# Editing a nanobody against HECTD1

The target was the MIB/HERC2 domain of the human E3 ubiquitin-protein ligase HECTD1.

Target sequence: VRSQVLKYMVPGARVIRGLDWKWRDQDGSPQGEGTVTGELHNGWIDVTWDAGGSNSYRMGAEGKFDLKLAPGY

Starting nanobody, numbered sequentially: QVQLVETGGGLVQPGGSLRLSCAASGFTFSSYLMGWARQVPGKGLEWVSYIFPDGKTVYQSSVKGRFTISRDNAKSTVYLQMNSLKPEDTAVYYCARLGKSSRGPRHGQVDIYWGQGTQVTVSS

Structure prediction before any mutation:
């Protein structure tokens, strides 16, 4: 399951907050969707959110997964 | 010095079309992810569309099927063709340079370079 998610977590993928999310409302208020804008590197991946924010998030770093694929992706 | 200059905004009736252009200079244009964001008066910024160095495109759901982003690396220019415009599309549209293939070793802000914006007004 994790390896399948990481396979699809590539630039252009649509994402929402995941199980380990701890970044308050960086994904919007109410929470929204974002776009992966960079390749996974050392367990981190860059996202821009439709609501205007941007940052890097854990997809394996610290053993945590901040994101998951958006519904229908 | 990085510069992004948007043109092509204006007043258009609902159902109409506009084409925005963003002329870029001061960096290796072909290496960067480029995008369009918009700011509706009184509201926050929202990302609209992206075009990757390899030509892959992404659109937010409210514009998918109506807007088309493209790039011309030889001219260092990114475009946004906006069709079937609605009053909801009224905003200042900003061209943006996002990072190269990212290397984010920790949670941190990503540097984004912005143009000055161009006004798009959709009104009958």
């Amino acid at each position: 399951v994790r390896s399948q998610v990481l396979k699809y977590m590539v630039p252009g993928a649509r994402v929402i907050r995941g199980l380990d999310w701890k970044w308050r409302d960086q994904d919007g208020s109410p929470q929204g969707e974002g776009t992966v804008t960079g390749e996974l590197h050392n367990g981190w991946i860059d996202v821009t959110w439709d609501a205007g924010g941007s940052n890097s998030y854990r997809m394996g770093a610290e053993g945590k997964f901040d994101l998951k694929l958006a519904p229908g992706y | 010095q990085v510069q992004l200059v948007e043109t092509g905004g204006g007043l258009v009736q609902p159902g109409g079309s506009l084409r925005l252009s963003c002329a870029a200079s001061g960096f290796t244009f072909s290496s960067y992810l480029m995008g369009w964001a918009r700011q509706v008066p009184g509201k926050g910024l929202e990302w609209v569309s992206y075009i990757f160095p390899d030509g892959k495109t992404v659109y937010q759901s409210s514009v998918k099927g109506r807007f088309t982003i493209s790039r011309d690396n030889a001219k260092s220019t990114v475009y946004l063709q906006m069709n079937s415009l609605k009053p909801e599309d009224t905003a200042v549209y900003y061209c943006a340079r996002l990072g190269k293939s990212s290397r984010g070793p920790r949670h941190g802000q990503v540097d984004i370079y912005w143009g000055q914006g161009t006004q798009v007004t959709v009104s009958s």

Every structure and binding effect described here was computed rather than measured.

Round 1. The first edit changed the binder's lysine 56 to leucine in CDR2. The starting design, which served as the template, had no reliable pose, so the lysine's partners were unknown. The calculation disfavored this swap of charge for hydrocarbon, with no contacts to explain why.

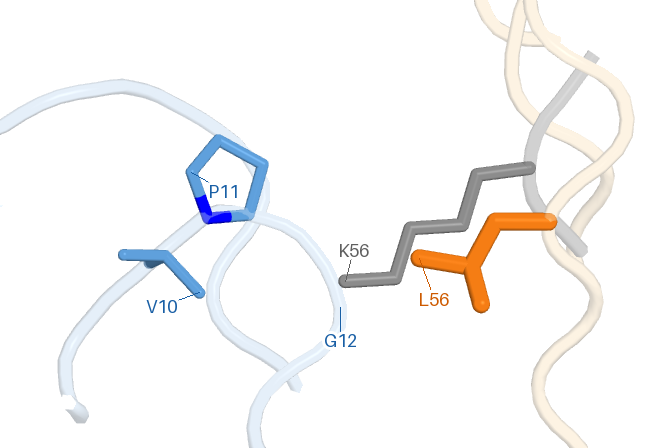
Lysine 56 to leucine, with the old side chain gray, the new one orange, and target Val10, Pro11 and Gly12 blue. These views use one predicted model apiece and draw its polar contacts as dashes; only those that persist from model to model count as bonds in the text.

Round 2. In CDR3, histidine 107 to leucine replaced a polar ring with an aliphatic branch. The result was a predicted loss. Neither version docked convincingly, leaving the cause open.

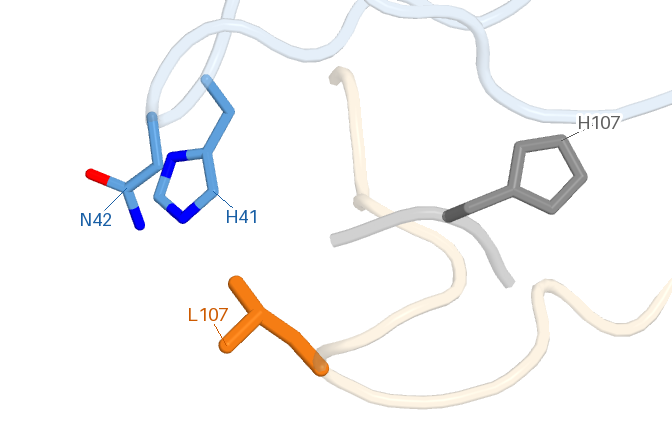
Histidine 107 to leucine near target His41 and Asn42, with the old binder overlaid on the new pose.

Round 3. Three CDR3 edits came together: glycine 104 to glutamate, arginine 106 to glycine and histidine 107 to proline. They were predicted to be tolerated, without a gain. The pose remained uncertain and the template stayed.

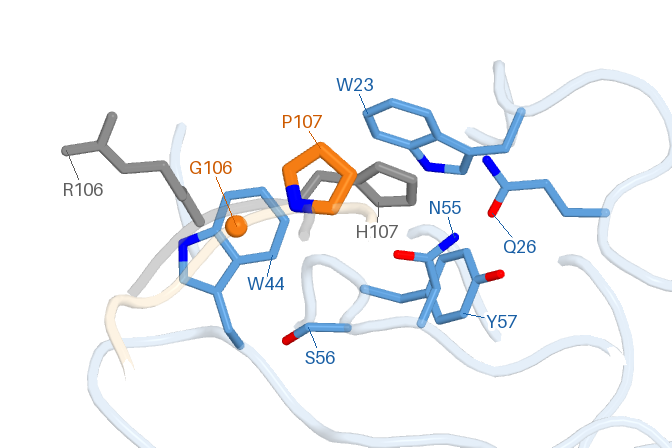
Histidine 107 to proline and arginine 106 to glycine, with target Trp23, Trp44 and Asn55.

Round 4. Valine 58 to tryptophan added bulk to CDR2, alongside serine 102 to histidine and arginine 106 to methionine in CDR3. This variant was inferior by the score. It had no dependable pose, and no single edit could be blamed.

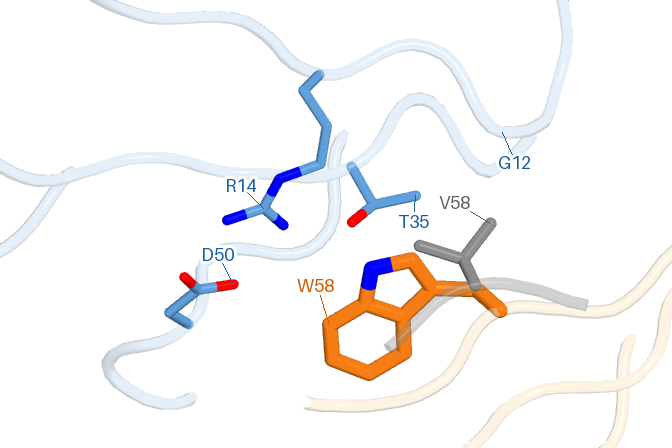
Valine 58 to tryptophan, with target Gly12, Arg14, Thr35 and Asp50.

Round 5. Arginine 103 to serine, arginine 106 to glycine and aspartate 111 to lysine redistributed the charges on CDR3. The design was expected to be a weaker binder. Its position on the target was too unclear to suggest a reason.

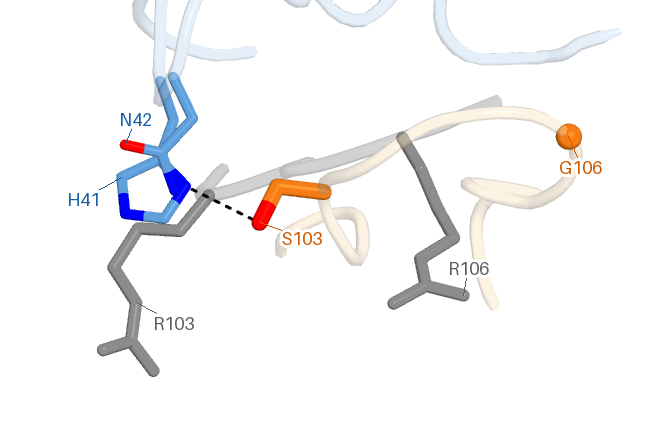
Arginine 103 to serine and arginine 106 to glycine near target His41 and Asn42, with the old binder overlaid.

Round 6. Histidine 107 to methionine exchanged the ring for a flexible, sulfur-containing chain. This was probably inferior by the score, and no contacts could be assigned.

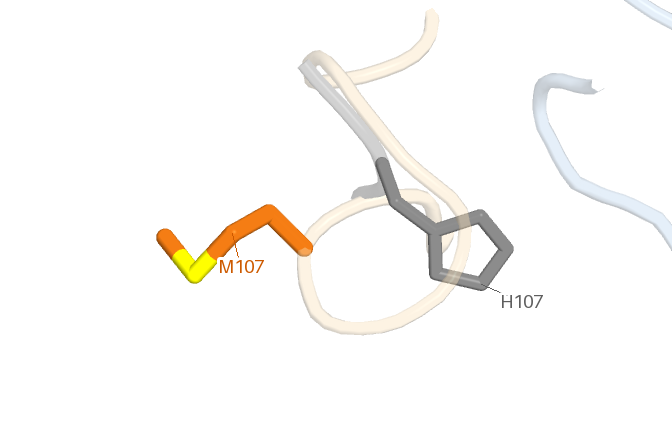
Histidine 107 to methionine, with the old binder overlaid and no target residue close enough to draw.

Round 7. Arginine 103 to glutamine removed a positive charge while keeping a polar side chain. The calculation was essentially indifferent, and the starting design remained the template.

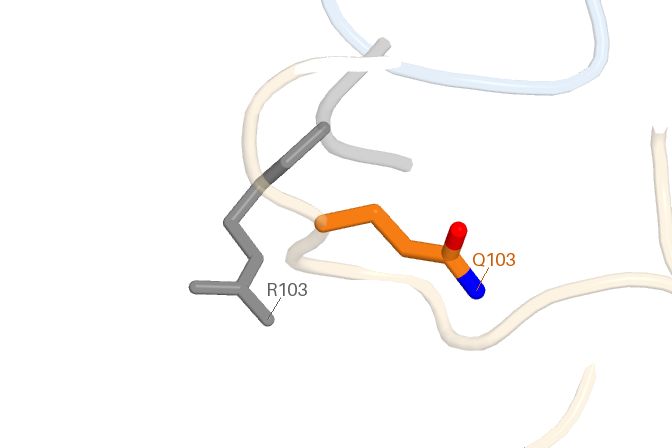
Arginine 103 to glutamine, with the old binder overlaid and no target residue within drawing range.

Round 8. Leucine 98 to isoleucine, arginine 106 to glycine and glutamine 109 to proline were combined in CDR3. A large predicted gain made this the new template. A credible pose emerged, with Ile98 against target Thr37, Pro109 against target Ser54, and Gly106 grazing target Trp44, Asn55 and Ser56. Isoleucine and proline both restrict the backbone and may have helped shape the loop, but the three edits' contributions were not separated.

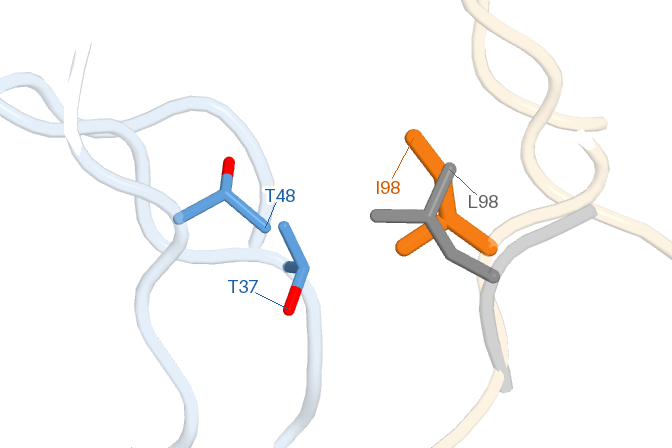
Leucine 98 to isoleucine, with target Thr37 and Thr48.

Round 9. Proline 105 to glycine removed a ring that had rested on target Trp44. The edit was favored by the calculation and carried forward. Gly105 hydrogen-bonded to Trp44 through its backbone, while binder His107 gained packing against target Trp23 and Trp44 and a hydrogen bond to Gln26. Added flexibility plausibly let the histidine settle in, outweighing lost contacts between Val58 and target Arg14 and between the Val110 backbone and target Ser54.

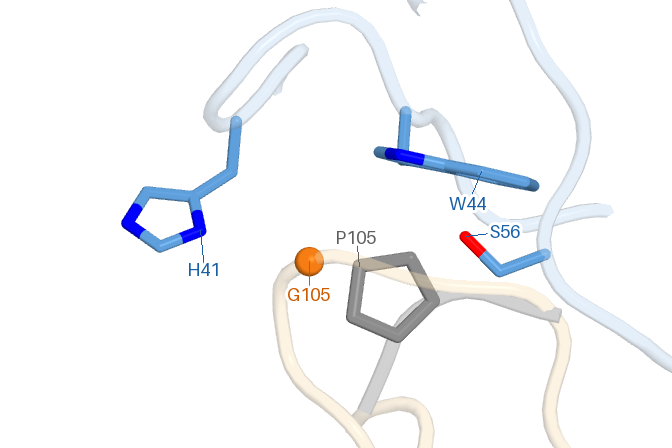
Proline 105 to glycine, with target His41, Trp44 and Ser56.

Round 10. This round combined phenylalanine 52 to leucine, glycine 106 to phenylalanine and histidine 107 to serine. Phe52 had covered target Pro11, Gly12 and Thr37, and Gly106 had brushed Trp44 and Ser56. His107 had nestled among target Trp23, Trp44, Asn55 and Tyr57, hydrogen-bonding to Gln26, Asn55 and the Ser56 backbone. The predicted loss was large. No reliable pose survived, perhaps because two well-packed rings were gone, although bulk at 106 could also have interfered.

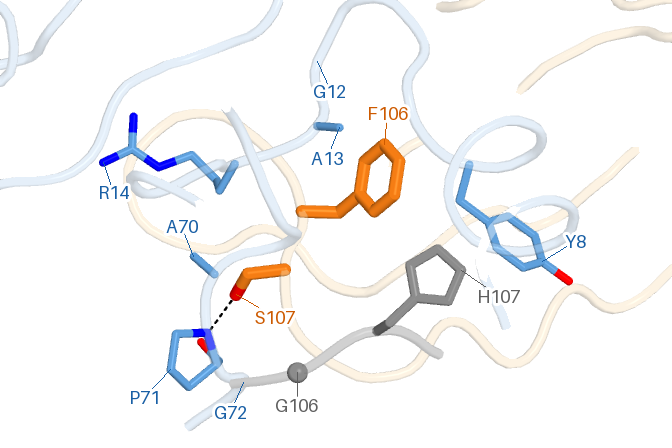
Histidine 107 to serine and glycine 106 to phenylalanine near target Tyr8, Arg14 and Pro71, with the old binder overlaid.

Round 11. Glycine 106 to arginine restored the starting residue at a position only lightly in contact with target Trp44 and Ser56. Slightly superior by the score, it became the template. Arg106 hydrogen-bonded to Ser56 through its own backbone, so the small benefit may have reflected loop shape more than charge.

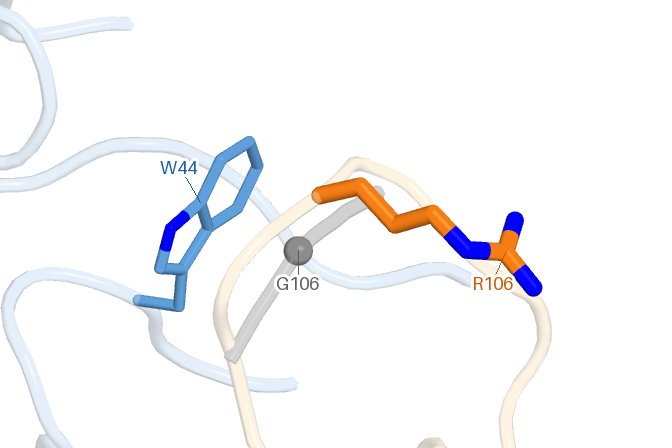
Glycine 106 to arginine, with target Trp44.

Round 12. Lysine 56 to tyrosine came with serine 101 to glycine and histidine 107 to arginine. Lys56 had hydrogen-bonded to the backbone of target Pro11, Ser101 had bonded to target Asp46, and His107 had occupied its aromatic niche. The calculation strongly disfavored the set. The pose became uncertain, possibly because three hydrogen-bonding sites were disturbed at once.

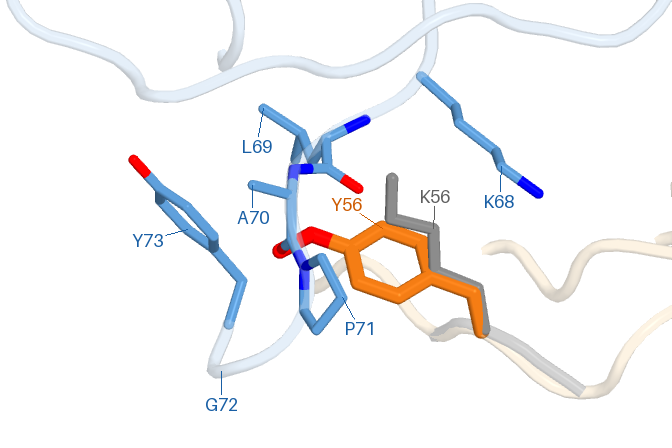
Lysine 56 to tyrosine near target Lys68 through Tyr73, with the old binder overlaid.

Round 13. Histidine 107 to tyrosine enlarged the ring lying among target Trp23, Trp44, Asn55 and Tyr57. The variant was expected to be a much weaker binder. Tyrosine kept most of the histidine's partners but lost the Tyr57 packing and the bond to the Ser56 backbone. Elsewhere, the loop gained hydrogen bonds to target Asp46 and Asn42, while Arg103 and Val110 lost packing against target His41 and Asp46, respectively. The niche apparently suited histidine's compact shape and ring nitrogens better than a longer phenol.

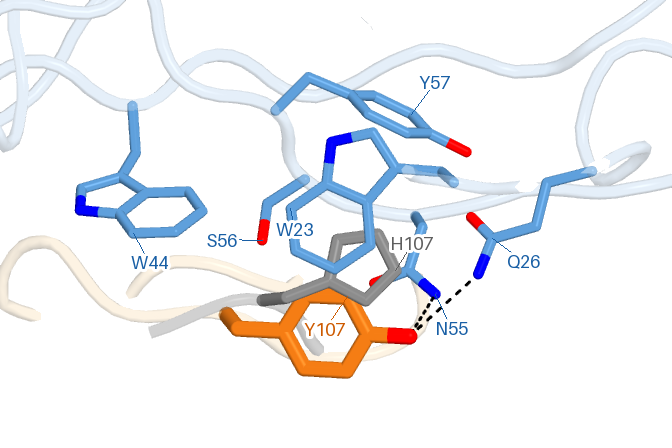
Histidine 107 to tyrosine, with target Trp23, Gln26, Trp44, Asn55, Ser56 and Tyr57.

Round 14. Valine 110 to serine shrank a side chain that had leaned on target Asp46, Ser54 and Asn55. It was predicted to be damaging. Ser110 made only a backbone hydrogen bond to Ser54, while Ser101 lost a bond to target Asp46 and Arg103 its packing against target His41. Valine's methyl groups likely filled space and steadied the loop, even on this polar surface.

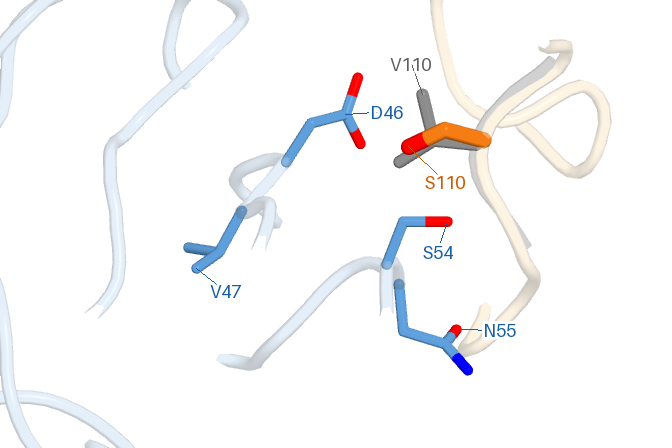
Valine 110 to serine, with target Asp46, Val47, Ser54 and Asn55.

Round 15. Valine 58 to glutamine put a longer, polar side chain where valine had met target Gly12 and Thr35. A predicted loss followed. Gln58 hydrogen-bonded to the Gly12 backbone and lay against target Arg14 and Thr35, while Arg103 lost its packing against target His41. The new contacts may not have repaid the cost of immobilizing glutamine and stripping away its water.

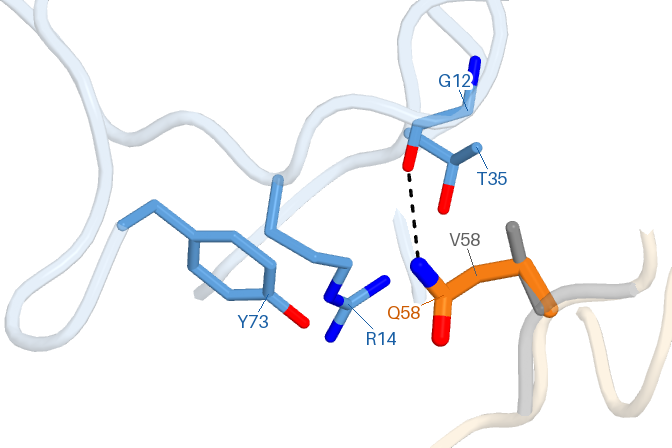
Valine 58 to glutamine, with target Gly12, Arg14, Thr35 and Tyr73.

Round 16. The edits were arginine 106 to glycine, proline 109 to glutamate and valine 110 to isoleucine. The Arg106 backbone had bonded to target Ser56, Pro109 had skimmed Ser54 and Asn55, and Val110 had pressed against those two and Asp46. The combination was inferior by the score. Ile110 additionally reached target Val47 and Glu109 stayed peripheral, but positions 106 and 108 each lost a backbone bond to Ser56. Target His41 traded Arg103 packing for a bond to the Gly104 backbone. Looser pairing with Ser56 may explain the loss, though no edit was isolated.

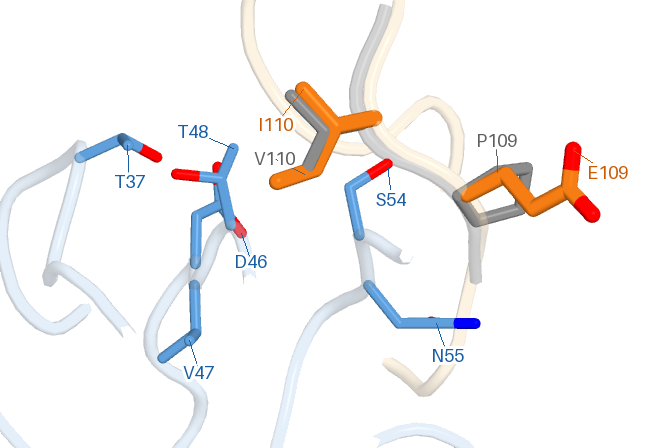
Valine 110 to isoleucine and proline 109 to glutamate, with target Asp46, Val47, Ser54 and Asn55.

Round 17. Arginine 103 to serine joined arginine 106 to glycine and proline 109 to glutamine. Arg103 had packed against and hydrogen-bonded to target His41, Arg106 had bonded to Ser56, and Pro109 had grazed Ser54 and Asn55. The set was predicted to be neutral, so the template stayed. Ser103 just reached target Ser56, while the Gly106 and Gln109 backbones bonded to Ser56 and Asn55, respectively. None of the three replaced side chains therefore seemed essential.

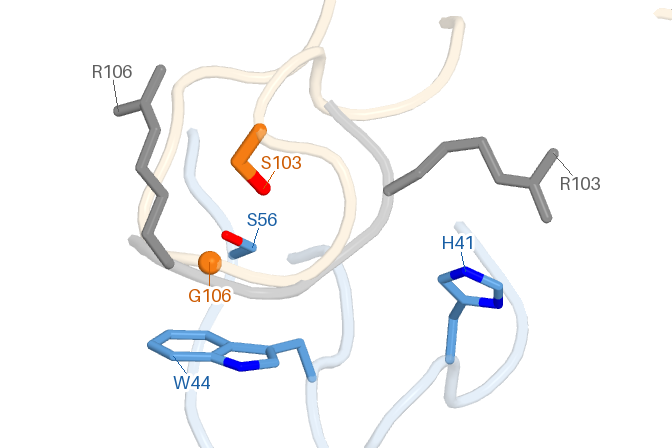
Arginine 106 to glycine and arginine 103 to serine, with target His41, Trp44 and Ser56.

The best design was the template from round 11, far superior to the start by the score, with a moderately confident predicted interface. Its net edits were leucine 98 to isoleucine, proline 105 to glycine and glutamine 109 to proline.

Final sequence: QVQLVETGGGLVQPGGSLRLSCAASGFTFSSYLMGWARQVPGKGLEWVSYIFPDGKTVYQSSVKGRFTISRDNAKSTVYLQMNSLKPEDTAVYYCARIGKSSRGGRHGPVDIYWGQGTQVTVSS

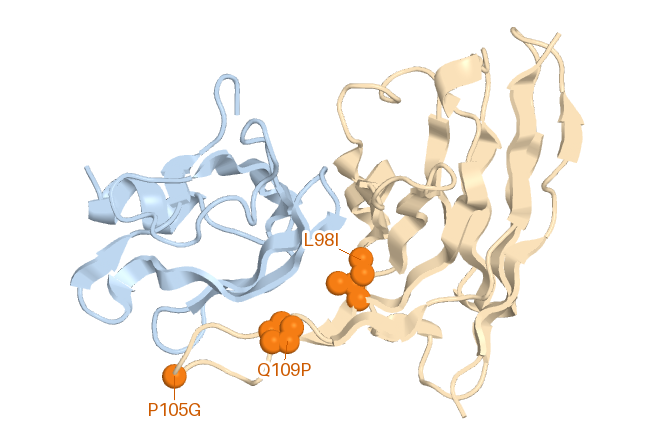
The final complex, with the target pale blue, the binder pale orange and side chains that differ from the start as orange spheres.

Against this target, the predictions favored a CDR3 centered on His107, a compact, hydrogen-bonding ring among target Trp23, Trp44 and Tyr57. Around it they favored flexible glycine at 105, a branched hydrophobic side chain at 110, and a backbone at Gly108 paired with the target strand carrying Asn55 and Ser56. The best model also set Ile98 against target Thr37 and the Ser101 hydroxyl against Asp46, though neither position was tested alone. Positions 103, 106 and 109 looked more permissive.

Outside CDR3, the modelled interface used the binder's hydrophobic Leu33, Trp47, Tyr50, Phe52 and Val58 to cover the surface around target Gly12, Thr35, Thr37 and Thr48, with Lys56 bonding to the backbone of target Pro11. The predictions argued against replacing His107, even with tyrosine, and against trading valine at 58 or 110 for a polar residue merely to gain a hydrogen bond.